Swaps in a nanobody against a molybdopterin synthase sulfur carrier subunit

The target is the molybdopterin synthase sulfur carrier subunit from Bacteroidota.

Target sequence: MIIKVLLFGVLAEKAGKEELKIENISSLDELNKHINDKYPSFKNIQFRFSVNRILISGNKKLKEGDEVAMLPPFAGG

Starting nanobody, numbered sequentially along the chain: QVQLQESGGGLVQAGGSLRLSCAASGTIVSSLDVGWYRQAPGKERELVAGIFSGGVTIYADSVKSRFTISRDNAKNTVYLQMNSLKPEDTAVYYCAANRVFSSGEEYWGQGTQVTVSS

Computed backbone of the complex, before any changes:
Amino acid sequence: MIIKVLLFGVLAEKAGKEELKIENISSLDELNKHINDKYPSFKNIQFRFSVNRILISGNKKLKEGDEVAMLPPFAGG
Amino acid sequence: QVQLQESGGGLVQAGGSLRLSCAASGTIVSSLDVGWYRQAPGKERELVAGIFSGGVTIYADSVKSRFTISRDNAKNTVYLQMNSLKPEDTAVYYCAANRVFSSGEEYWGQGTQVTVSS
Repeated sequence: MIIKVLLFGVLAEKAGKEELKIENISSLDELNKHINDKYPSFKNIQFRFSVNRILISGNKKLKEGDEVAMLPPFAGG
Repeated sequence: QVQLQESGGGLVQAGGSLRLSCAASGTIVSSLDVGWYRQAPGKERELVAGIFSGGVTIYADSVKSRFTISRDNAKNTVYLQMNSLKPEDTAVYYCAANRVFSSGEEYWGQGTQVTVSS
């Protein structure tokens, strides 16, 4: 299963691209570990995940066709 | 100077609708990532909905399918359409934004009260 991950803001800038394709990932926890291991340029950048345009605060199983995004914070006060 | 002005709050019965407006000045609103936040008494402020400069929208799970964020570039305004309102939606709603390419700058409106009666 290949998961397409959309990148926004500073994440896209640091990666030099607007999306990642990642194999063998079936949950947000697995995805987060993969990102931390493979993309050290994201170190110290806060971000949250969304799946299908809904912010997710915990783990979620992923399936084919899910739209995952990595979102830097909006203004937080 | 970038400024944000909220409007459209008020008292509404449960099941009703309101549309909040966030009018931007001092910049074009499509250059901003804009979020609607709410804070009820005694609770932490929470992001309700956001719209990125490129047009992508996101929502908190608690308002999914009931609230819709949108942007009207001609009016330089971001809207939050709130349908099927519940007493739990009662809060002060804030519009907030940051520039995509200018790190650290953030802007807040003054807040608008939404009260949903049962």

None of these binders was made or assayed, and all structures and binding effects are computed predictions.

The first mutant, F101R in the binder's CDR3, is predicted to bind better than the start. Both side chains only graze target E13, so direct contacts do not explain the gain, but a positive charge near this glutamate may be attractive at a distance. The swap is kept.

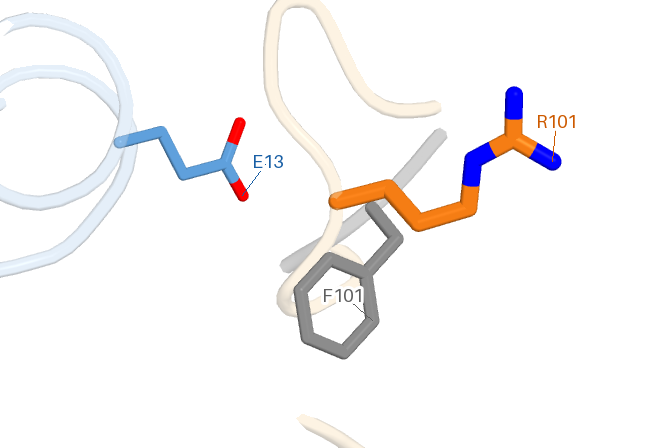
F101R near target E13, with the old side chain in gray, the new one in orange and the target in blue. Here and below, any dashes link polar atoms that lie close in one sampled model; the description keeps to bonds found in a majority of the models.

R101Y weakens the modelled interaction relative to the best design so far. Tyrosine lies more fully against target E13 but has no positive charge, and binder framework residue L47 loses contact with target F74. The charge appears to be worth more than the added packing, and R101 stays.

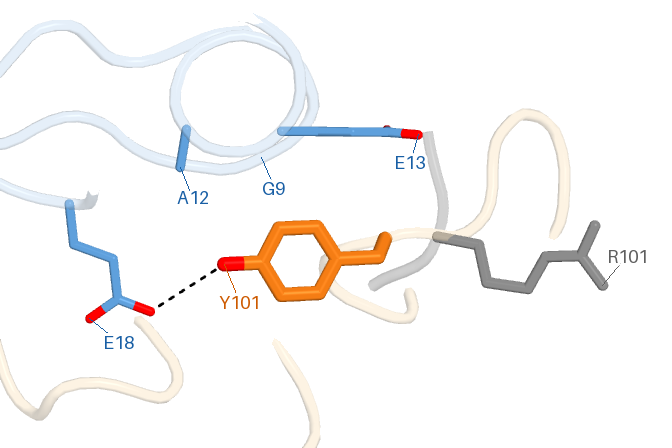
R101Y with target G9, A12, E13 and E18.

T57A, in CDR2, is expected to enhance affinity. Threonine and alanine each make only marginal contact with target R53, leaving the benefit unexplained. A57 is carried forward.

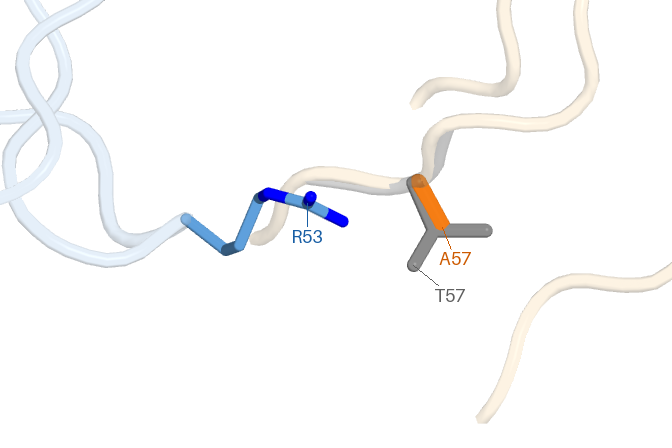
T57A beside target R53.

With V34W+A97V, in CDR1 and CDR3, predicted binding is reduced. Both positions remain at the fringe of target F74, and position 97 loses its faint contact with target A75. Binder Y37 shifts its hydrogen bond from the backbone of F74 to that of A75. The larger side chains may crowd the nanobody's own fold, though neither can be blamed alone. Both are dropped.

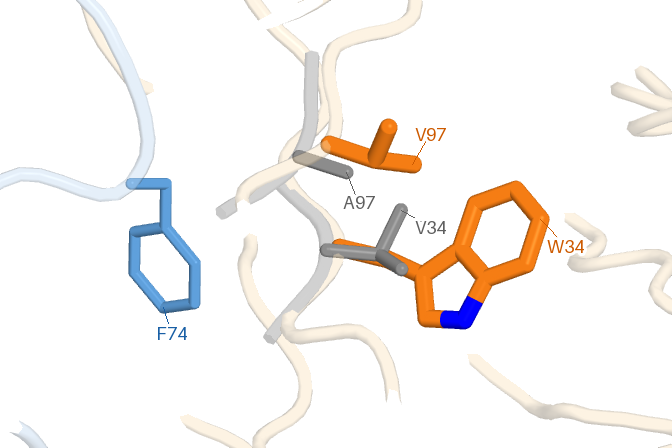
V34W+A97V with target F74.

R101E makes the modelled interaction much weaker. Contact with target E13 is minimal before and after, but the swap puts a negative charge near an acidic residue. Repulsion is the likely cause, and arginine is retained.

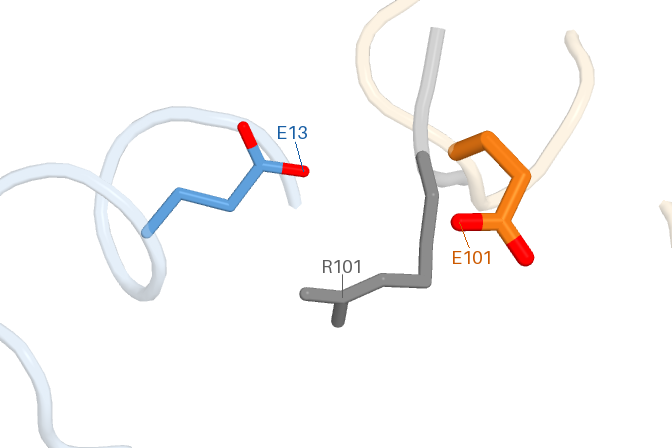
R101E near target E13.

The CDR3 mutant E106S is predicted to bind better. Like glutamate, serine rests against target A75 and hydrogen bonds to the backbone of target G76. Binder N98 also gains hydrogen bonds to the backbone of target P73 and F74. A short, neutral side chain may let the target's C-terminal tail settle closer, and S106 joins the best design so far.

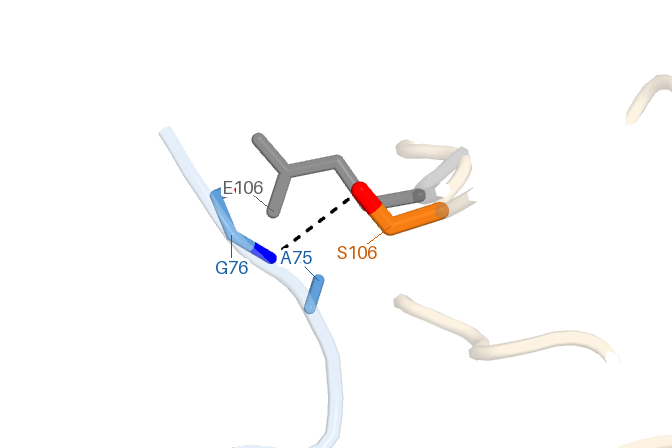
E106S with target A75 and G76.

S106T is expected to reduce affinity sharply. Threonine preserves the contacts with target A75 and G76, and binder Y37 even adds packing and a hydrogen bond with A75. The contacts thus fail to account for the loss, although the extra methyl group might fit poorly beside the tail. Serine stays.

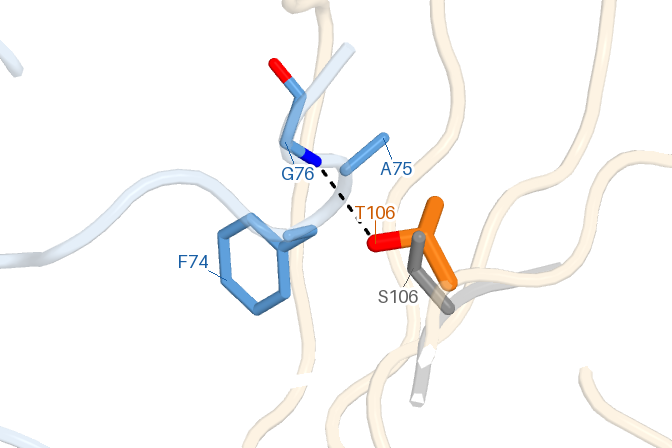
S106T with target F74, A75 and G76.

For I58Q+R101Y, predicted binding is greatly reduced. The mutant cannot be placed reliably on the target, so its contacts are unknown. In the best design so far, CDR2 residue I58 sits against target R53, L55, L71 and F74, a largely hydrophobic patch that probably suits glutamine poorly. R101Y was already unfavorable alone, however, and the two effects cannot be separated. Neither swap is kept.

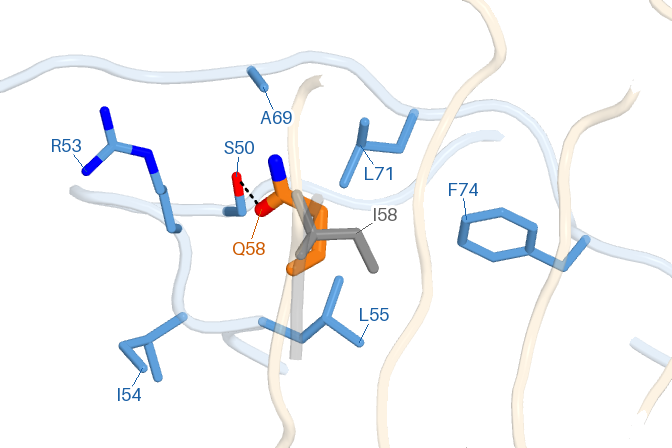
I58Q with target S50, R53, I54, L55, L71 and F74 among the residues drawn.

The CDR2 mutant I58L+Y59L is predicted to bind far worse. Leucine at 58 still meets target R53, L55 and L71 but no longer reaches F74. Position 59 keeps its backbone-to-backbone hydrogen bonds with target R53 and L55. Either the altered shape at 58 or the missing ring at 59 could be responsible, and the pair is discarded.

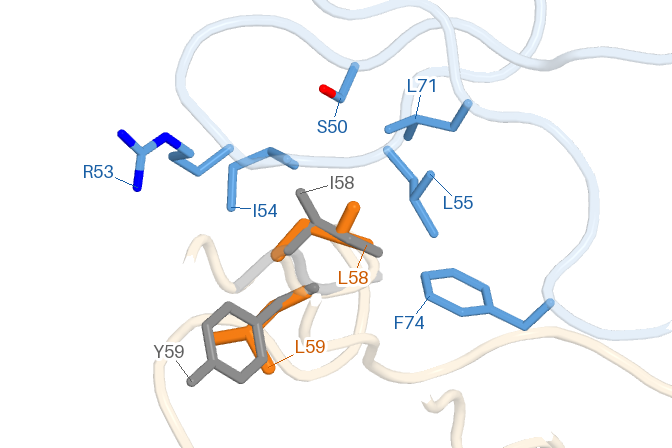
I58L+Y59L with target S50, R53, I54, L55, L71 and F74.

R101K leaves predicted binding essentially unchanged. Arginine only brushes target E13, and lysine makes no persistent contact with the target. Their similar performance suggests that positive charge is what matters here at this stage. The best design so far keeps R101.

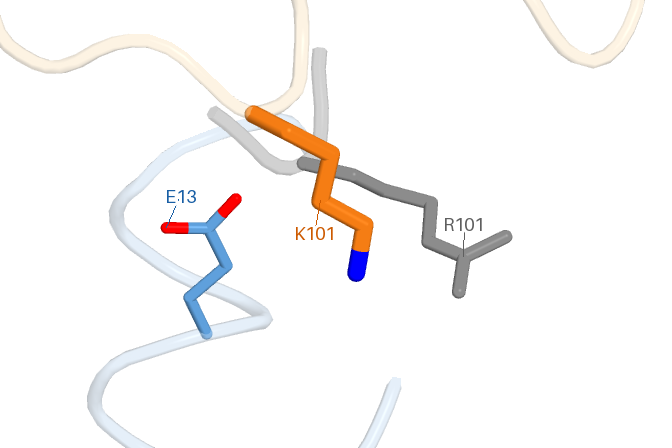
R101K near target E13.

With G55D+N98K, the modelled interaction gets stronger. Binder position 55, in CDR2, has no lasting target contact as either residue. In CDR3, K98 stays against target F74 but replaces asparagine's hydrogen bonds to the P73 and F74 backbone with one to G76, farther along the tail.

Elsewhere, binder I58 exchanges contact with target F74 for S50, while binder R101 now lies against target A12 and forms a salt bridge with E13. The lysine is the more obvious source of this rearrangement, but neither swap is tested alone. Both are carried forward.

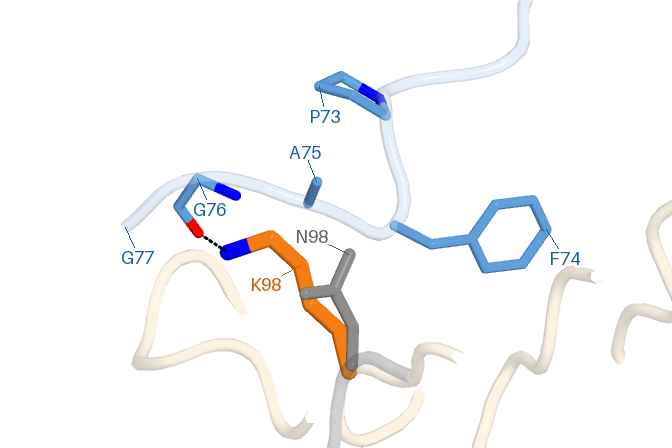
N98K with target P73, F74, A75, G76 and G77.

R101Y, made in this new background, is expected to reduce affinity. Arginine here packs against target A12 and E13, hydrogen bonds to the A12 backbone and forms salt bridges with E13 and E18. Tyrosine offers only packing against G9 and E13. Binder Y37 also loses its hydrogen bond to target F74, and binder S103 its contact with target V10. Arginine is retained.

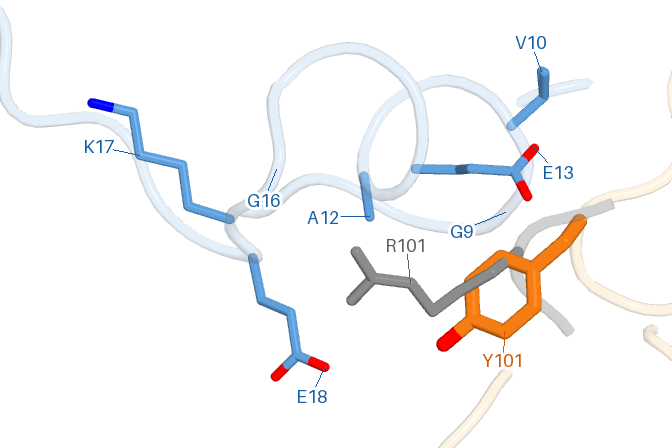
R101Y with target G9, V10, A12, E13, G16, K17 and E18.

The CDR2 swap F52S weakens the modelled interaction. Phenylalanine spans target F8, L71 and F74, whereas serine reaches only F8, presumably leaving hydrophobic surface uncovered. Binder K98 gains contacts with target F74 and A75 but loses its hydrogen bond to G76. Binder R101 loses its salt bridge to target E13, and S103 parts from target V10. F52 stays.

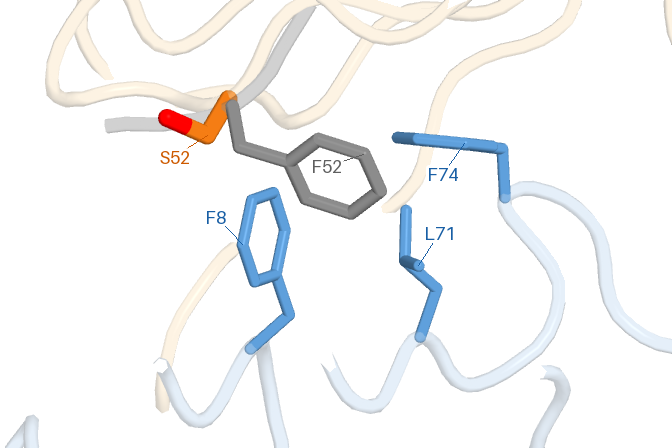
F52S with target F8, L71 and F74.

Y59V+A96G is predicted to bind worse. Valine preserves the CDR2 backbone hydrogen bonds to target R53 and L55, and glycine in CDR3, like alanine, only skims the tail. Binder Y37 and K98 gain contacts around target F74 and A75, while binder S106 loses its hydrogen bond to F74. The smaller side chains may support the binder's loops less well, but their individual effects are unresolved. Neither is adopted.

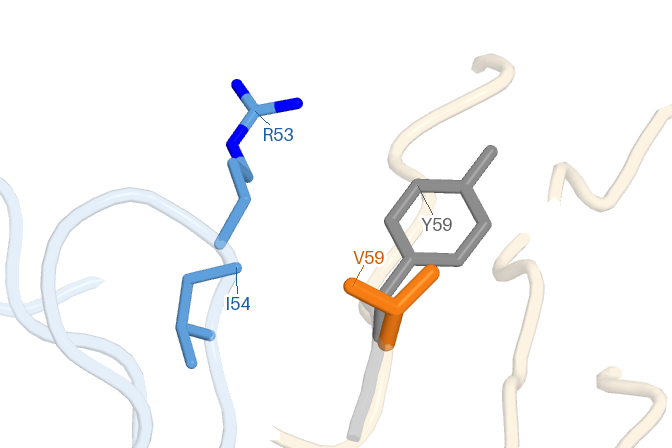
Y59V with target R53 and I54.

Predicted binding is reduced by R101F, which restores the starting residue. The ring lies against target G9 and E13 but cannot reproduce arginine's salt bridges or its hydrogen bond to A12. As with tyrosine, binder Y37 loses its hydrogen bond to target F74 and S103 its contact with target V10. The swap is not kept.

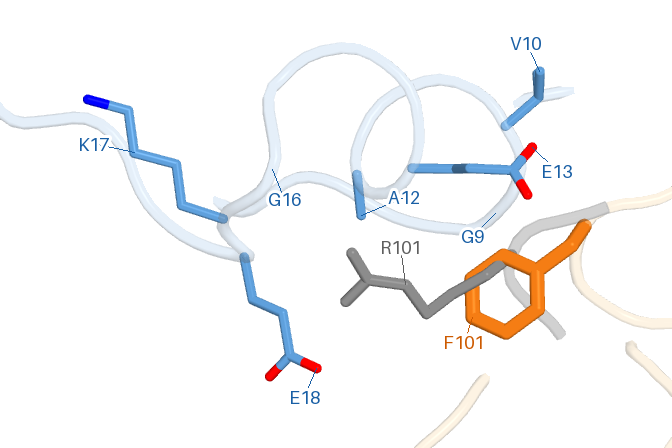
R101F with target G9, V10, A12, E13, G16, K17 and E18.

R101G also makes the modelled interaction weaker. Glycine gives up arginine's salt bridges and hydrogen bond, and only grazes target G9, V10 and E13. Binder K98 gains contact with target A75, while S106 loses its hydrogen bond to target F74. Since both glycine and aromatic residues fall short, the missing charge is a likelier explanation than size. R101 remains.

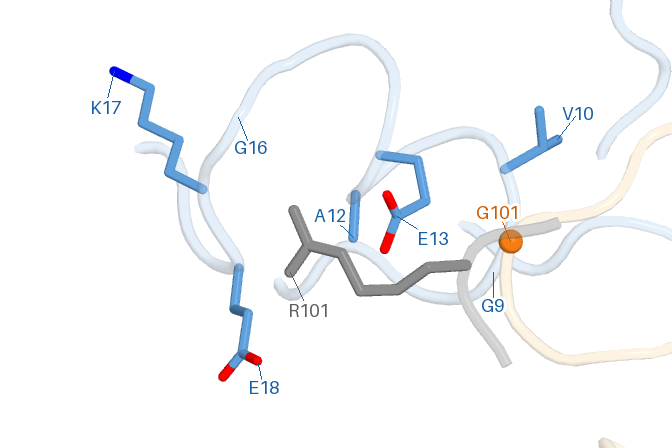
R101G with target G9, V10, A12, E13, G16, K17 and E18.

The best design overall is G55D+T57A+N98K+F101R+E106S. It has a confidently modelled interface and is predicted to bind far better than the start.

Final sequence: QVQLQESGGGLVQAGGSLRLSCAASGTIVSSLDVGWYRQAPGKERELVAGIFSGDVAIYADSVKSRFTISRDNAKNTVYLQMNSLKPEDTAVYYCAAKRVRSSGESYWGQGTQVTVSS

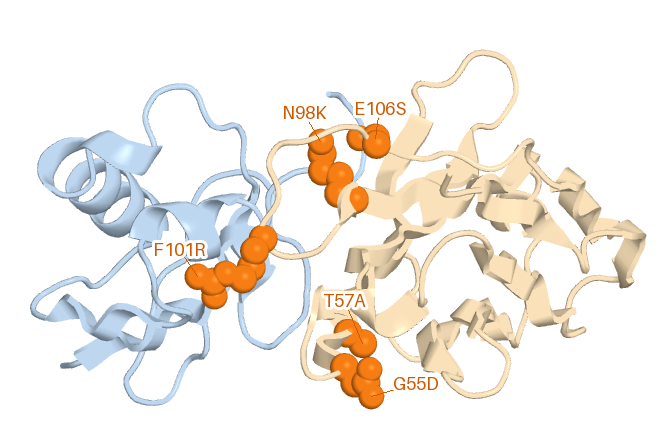
The final complex, with the target in pale blue, the binder in pale orange and side chains that differ from the start as orange spheres.

The predictions favor a binder that surrounds target F74 and covers the neighboring hydrophobic surface. Binder D33, Y37, L47, F52 and K98 enclose F74, with the large ring at 52 also reaching target F8 and L71. Binder I58 covers target L55 and L71, and the backbone of Y59 pairs with target R53 and L55. Isoleucine and tyrosine are the safest choices there, although both were changed only in double mutants.

Along the target's tail, the models favor hydrogen bonds to the backbone from binder Y37, K98 and a small serine at 106, with lysine supported only in combination with D55. Near target E13 and E18, they favor a positive charge at binder position 101, with arginine forming the salt bridges in the final design. Alanine is preferred to threonine at 57. The predictions argue against acidic, aromatic or glycine residues at 101, threonine or glutamate at 106, serine at 52, and added bulk at 34 and 97 together.